Antibody variants against a phage integrase domain

One arginine on the target is met by both chains of the starting antibody, through a salt bridge, hydrogen bonds and packing. It belongs to a phage integrase central domain-containing protein from Hyphomicrobiales, at a site mixing charged and hydrophobic side chains.

Target sequence: MQAYRKVTREGGDPLATPREARRIVPTFRVAAEIVHAEHEISWKNPKHAKQWITTLTQYAYPVIGDYRVNAIATSDVLRVLSPIWLTKPENAIRVRQRISTVMDWAKAAGYRSEHNPVEGVTRGLPKQTDTDQHHAAVPLQ

Starting antibody Fv: VH: EVQLVQSGAEVKKPGSSVKVSCKASGYIFTDYEIHWVRQAPGQGLEWIGEIVPNNDDTKYNQKFKDRATLTVDKSTSTAYMELSSLRSEDTAVYYCARMIITRFIIHNPVWGQGTLVTVSS VL: DIQMTQSPSSVSASVGDRVTITCKASQSISNYLAWYQQKPGKSPKLLIYKASTLQSGVPSRFSDSGSGTDFTLTISSLQPEDFATYFCQQFYSYALTFGGGTKVEIK

All structures here are predicted, and every outcome comes from comparing modelled interfaces, not from measurement. Numbering is sequential along each chain, and heavy-chain and light-chain residues are the antibody's. Each round alters the incumbent, the best design so far.

Problem 1. Heavy-chain Asp31 touches target Val30 and makes a backbone hydrogen bond to target Arg22, while heavy-chain Asn55 grazes target Ile24. What comes of glutamate in place of Asp31 and histidine in place of Asn55?

Solution. Computed binding goes down, and the start remains the incumbent. The variant cannot be placed reliably, so contacts offer no explanation.

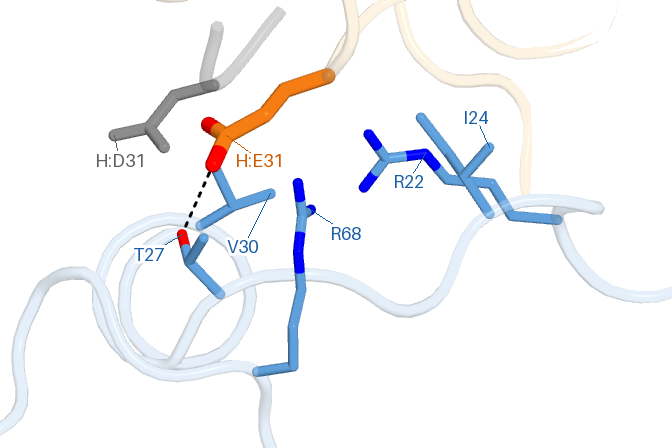
Glutamate (orange) in place of heavy-chain Asp31 (gray), with target residues in blue, including Arg22, Thr27 and Val30. Each close-up shows one of several predicted models, with close polar atoms joined by dashes; the text goes by what most predictions agree on, which may be fewer bonds.

Problem 2. Light-chain Ser93 hydrogen-bonds to the backbone of target Thr17. How does threonine in place of Ser93 fare?

Solution. The swap lowers computed binding and is dropped. The pose is uncertain, but since threonine keeps the hydroxyl, its added methyl may crowd the loop.

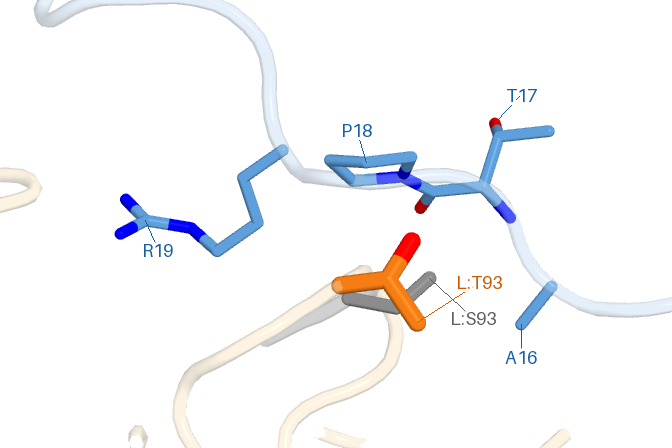
Threonine in place of light-chain Ser93, overlaid on the earlier pose beside target Thr17, Pro18 and Arg19.

Problem 3. Heavy-chain Ile100, in CDR-H3, rests against target Arg22. What does phenylalanine in place of Ile100 do?

Solution. Computed binding goes up, making this the incumbent. The ring meets target Pro26, Val30 and Ile34, a hydrophobic patch that probably suits a broad nonpolar side chain. The pose shifts too: heavy-chain Asp31 gains a hydrogen bond to target Thr27 and a salt bridge to target Arg29, while heavy-chain Asp31 and Glu33 lose their bonds to target Arg22.

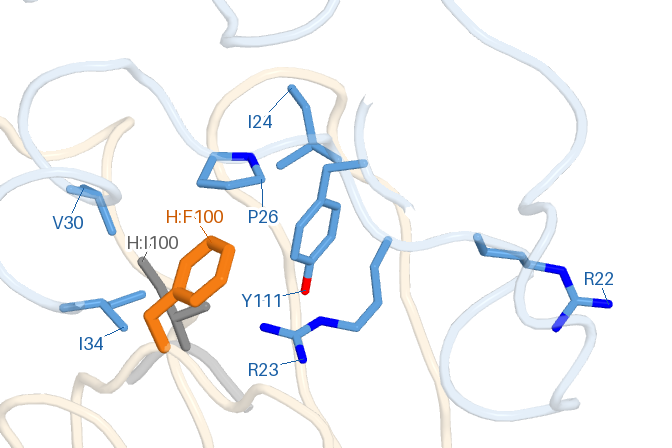
Phenylalanine in place of heavy-chain Ile100, with target Arg22, Pro26, Val30 and Ile34.

Problem 4. Heavy-chain Phe104 has no consistent target contact, and heavy-chain Ile105 leans on target Ile34. What follows from lysine in place of Phe104 and leucine in place of Ile105?

Solution. Computed binding holds about level, so the incumbent stays. Leucine covers the same target residue and lysine finds no steady partner, which likely explains the similarity.

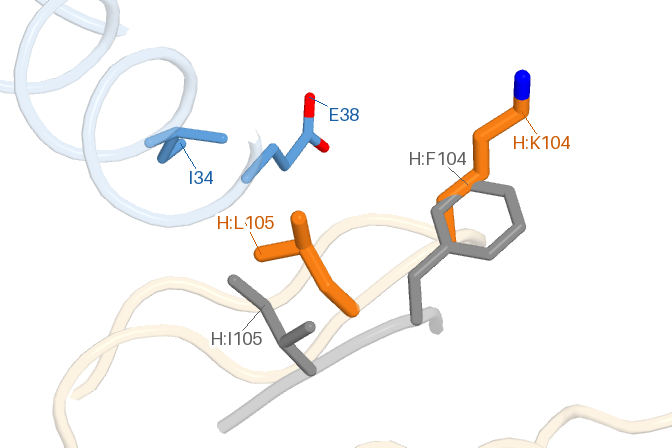
Lysine in place of heavy-chain Phe104 and leucine in place of Ile105, with target Ile34 and Glu38.

Problem 5. Heavy-chain Tyr32 touches target Val30 and hydrogen-bonds to target Glu33, while heavy-chain Glu50 skims target Arg19. What about histidine in place of Tyr32 and tryptophan in place of Glu50?

Solution. Computed binding falls sharply, and neither swap is kept. No dependable pose emerges. Histidine may be too short to replace tyrosine's bond, or tryptophan may fit poorly where an acid faced arginine.

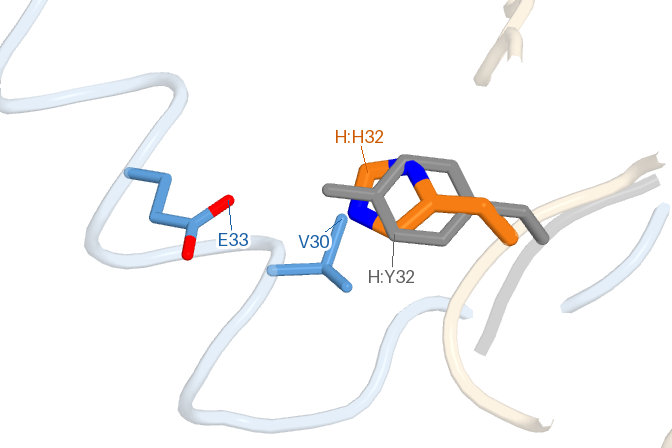
Histidine in place of heavy-chain Tyr32, with target Val30 and Glu33.

Problem 6. Heavy-chain Phe104 lacks a steady partner, and light-chain Phe91 only brushes target Arg19. What happens with lysine in place of Phe104 and aspartate in place of Phe91?

Solution. The pair sends computed binding down and is set aside. Light-chain Asp91 makes a backbone hydrogen bond to target Arg19, but heavy-chain Asp31 loses its salt bridge to target Arg29 and gains one to target Arg68. Lysine was tolerated in round 4, so losing the light-chain ring is the likelier cause.

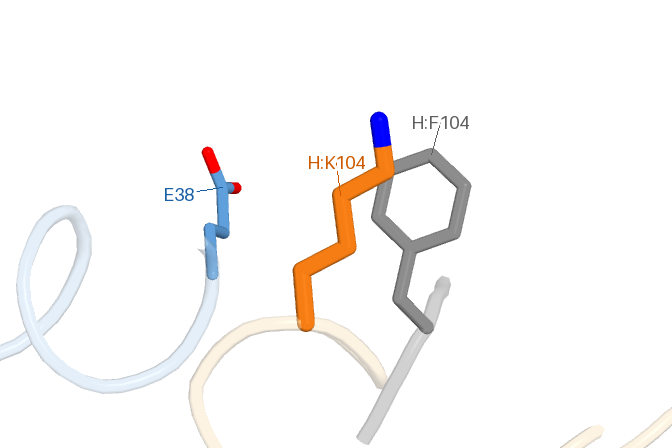
Lysine in place of heavy-chain Phe104, with target Glu38.

Problem 7. Heavy-chain Asp31, in CDR-H1, engages target Thr27, Arg29 and Val30, while light-chain Ser93 now just reaches target Arg19. How do leucine in place of Asp31 and glycine in place of Ser93 fare?

Solution. A large drop in computed binding leaves the incumbent standing. The pose is unreliable, but leucine's side chain can form neither the salt bridge nor the hydrogen bond, a plausible cause that this pair cannot isolate.

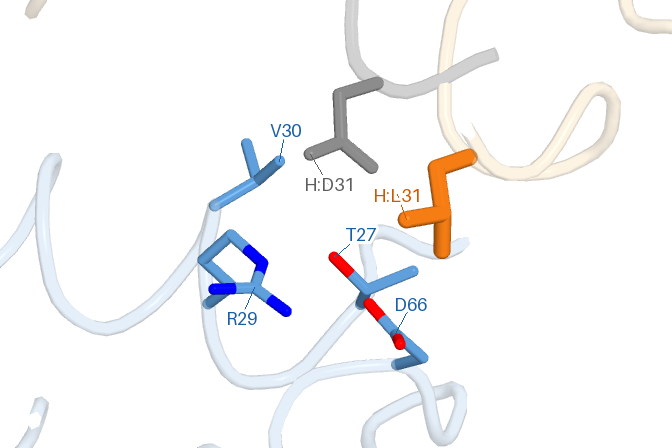
Leucine in place of heavy-chain Asp31, with target Thr27, Arg29 and Val30.

Problem 8. Heavy-chain Val52, in CDR-H2, sits against target Ile24, and heavy-chain Thr102 grazes target Ile34 and Tyr111. What results from tryptophan in place of Val52 and alanine in place of Thr102?

Solution. Computed binding rises, and both swaps carry forward. Tryptophan stays on target Ile24, alanine settles against target Tyr111, and light-chain Tyr49 gains a hydrogen bond to target Glu38. The smaller residue may let CDR-H3 approach more closely, though either swap could be responsible.

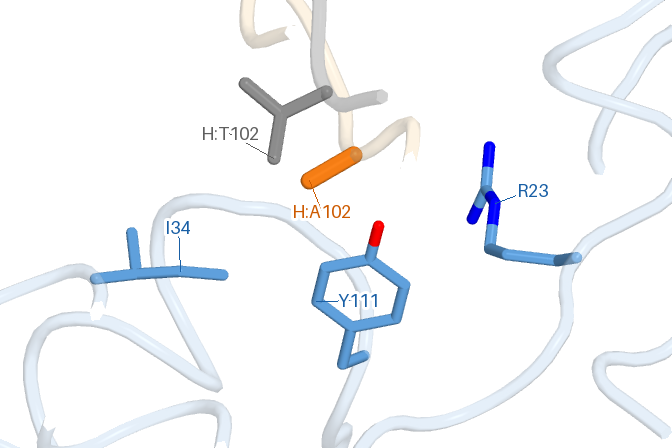
Alanine in place of heavy-chain Thr102, with target Arg23, Ile34 and Tyr111.

Problem 9. Heavy-chain Phe100 lies on target Pro26 and Val30, and light-chain Tyr32 hydrogen-bonds to target Glu20. What do tyrosine in place of Phe100 and glycine in place of that Tyr32 bring?

Solution. Computed binding goes down, so both are discarded. The new tyrosine keeps the packing and hydrogen-bonds to target Tyr111 and the backbone of target Ile24, but glycine loses touch with the target. That loss, or the cost of burying a hydroxyl, may outweigh the added bonds.

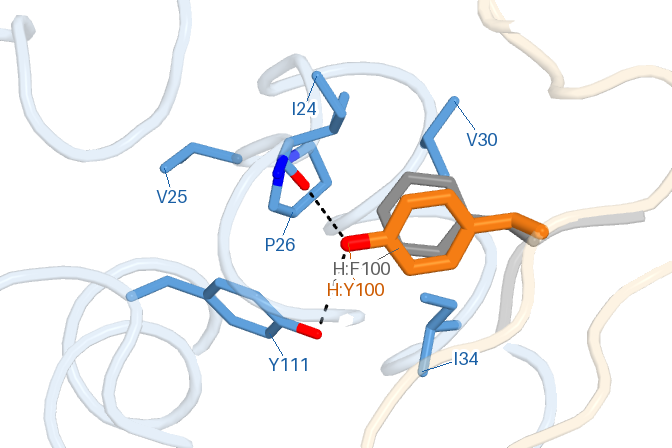
Tyrosine in place of heavy-chain Phe100, with target Ile24, Pro26, Val30 and Tyr111.

Problem 10. Heavy-chain Asn54 lightly touches target Arg68, and light-chain Ser93 makes a backbone hydrogen bond to target Arg19. What comes of tyrosine in place of Asn54 and glycine in place of Ser93?

Solution. Together they raise computed binding and join the incumbent. Tyrosine lies against target Arg68, glycine keeps the backbone bond, and light-chain Tyr92 gains one to target Thr17. The ring's broad surface and a more flexible CDR-L3 could each contribute.

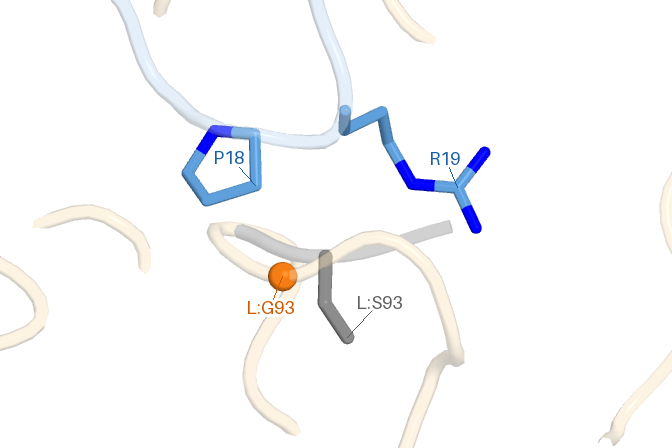
Glycine in place of light-chain Ser93, with target Pro18 and Arg19.

Problem 11. Heavy-chain Trp52 rests on target Ile24, while heavy-chain Phe104 has no lasting contact. What about valine in place of Trp52 and glycine in place of Phe104?

Solution. Computed binding hardly moves, and the incumbent is retained. Valine still reaches target Ile24, and glycine brushes target Glu20. The large ring at heavy-chain position 52 appears dispensable.

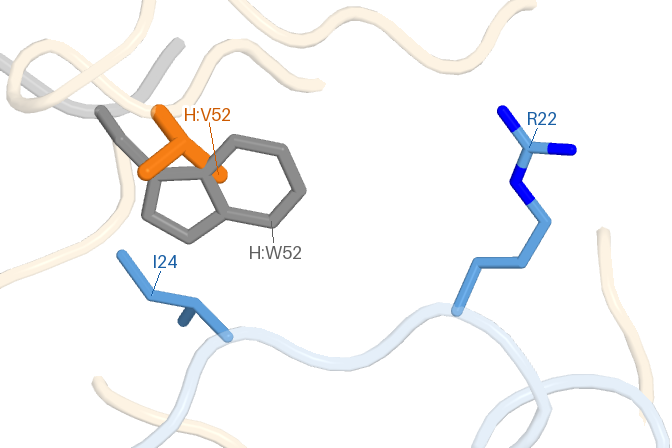
Valine in place of heavy-chain Trp52, with target Arg22 and Ile24.

Problem 12. Heavy-chain Asp31 contacts target Thr27, Arg29 and Val30, and heavy-chain Trp52 covers target Ile24. What follows from tryptophan in place of Asp31 and asparagine in place of Trp52?

Solution. Computed binding drops steeply, and the incumbent stays. With no trustworthy pose, the reasons are conjecture: tryptophan removes the charge facing target Arg29, and asparagine sets a polar group against hydrophobic target Ile24.

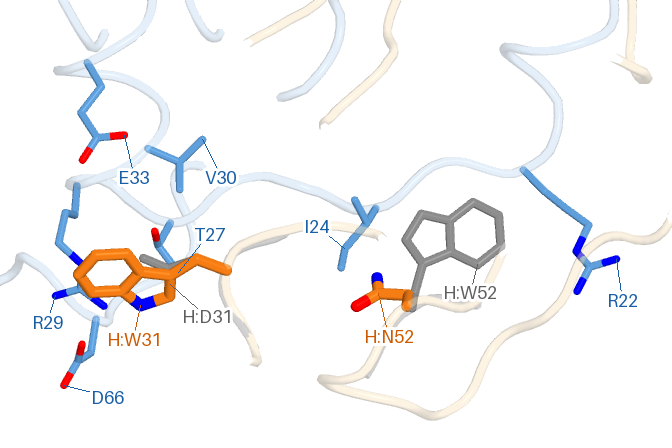
Tryptophan in place of heavy-chain Asp31 and asparagine in place of Trp52, overlaid on the earlier pose with target Ile24, Thr27 and Arg29.

Problem 13. Heavy-chain Phe104 still has no regular target partner. What does glycine in place of Phe104 do alone?

Solution. Computed binding declines, so phenylalanine remains. Glycine and neighbouring heavy-chain Arg103 make backbone hydrogen bonds to target Glu20, but Arg103 loses its salt bridge there, as does heavy-chain Asp57 with target Arg22. Glycine probably loosens the loop, a cost that valine may have offset in round 11.

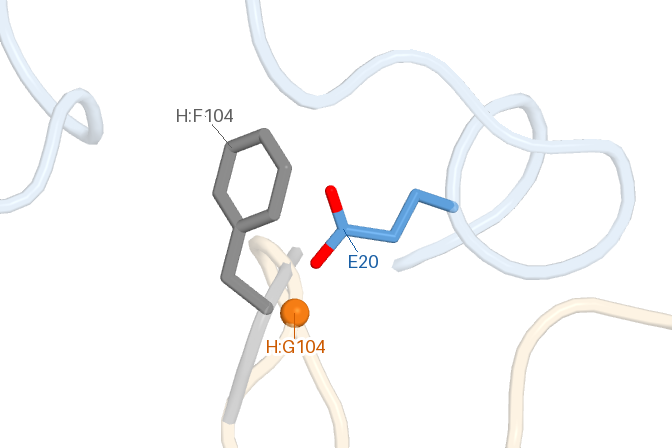
Glycine in place of heavy-chain Phe104 near target Glu20, with the old binder overlaid on the new pose.

Problem 14. Heavy-chain Asp31 bonds to target Thr27 and Arg29 and touches target Val30. How does valine in place of Asp31 fare?

Solution. Computed binding goes far down, and aspartate is kept. The pose shifts, valine lands on target Glu33, and heavy-chain Tyr32 loses target Val30 and Glu33. Aspartate seems to hold CDR-H1 in register. Since the variant carrying glutamate also fell, length may matter alongside charge.

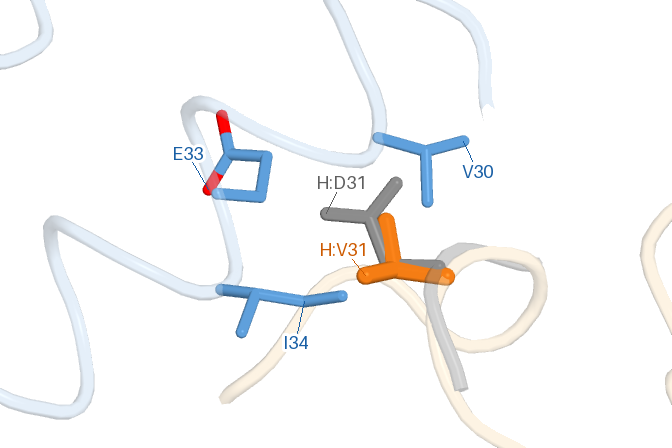
Valine in place of heavy-chain Asp31 near target Val30, Glu33 and Ile34, with the old binder overlaid on the new pose.

The best design overall is the incumbent from round 10: VH: EVQLVQSGAEVKKPGSSVKVSCKASGYIFTDYEIHWVRQAPGQGLEWIGEIWPYNDDTKYNQKFKDRATLTVDKSTSTAYMELSSLRSEDTAVYYCARMFIARFIIHNPVWGQGTLVTVSS VL: DIQMTQSPSSVSASVGDRVTITCKASQSISNYLAWYQQKPGKSPKLLIYKASTLQSGVPSRFSDSGSGTDFTLTISSLQPEDFATYFCQQFYGYALTFGGGTKVEIK

It differs from the start by heavy-chain Trp52, Tyr54, Phe100 and Ala102 and light-chain Gly93. Its computed binding is far above the start's, and its interface is predicted with moderate confidence.

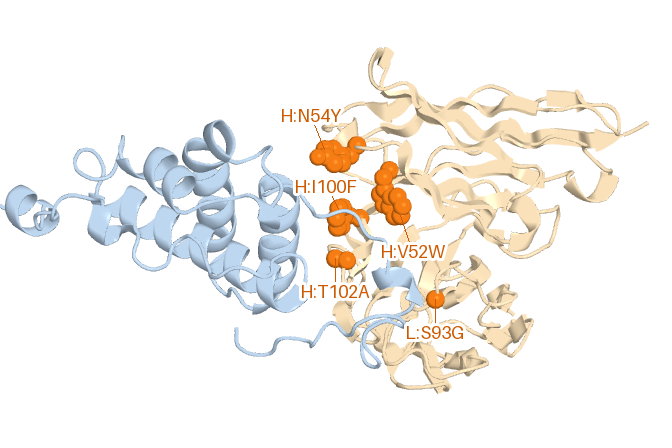
The final complex, with the target pale blue, the binder pale orange and side chains that differ from the start as orange spheres.

Against this target, the predictions most clearly favor a short acid, aspartate, at heavy-chain 31, facing target Thr27 and Arg29, and a nonpolar ring at heavy-chain 100, over target Pro26 and Val30. With support only from paired swaps, they favor tyrosines at heavy-chain 32, heavy-chain 54 and light-chain 32, meeting target Glu33, Arg68 and Glu20 respectively. They likewise favor a small residue at heavy-chain 102 beside target Tyr111, and glycine at light-chain 93, where the loop's backbone holds target Arg19. Heavy-chain 52 accepts a small or large hydrophobic side chain against target Ile24.

The predictions argue against replacing heavy-chain Asp31, putting threonine at light-chain 93, or introducing glycine alone at heavy-chain 104. More tentatively, they disfavor trading heavy-chain Glu50, the salt-bridge partner of target Arg19, for a bulky ring, or light-chain Phe91 for an acid.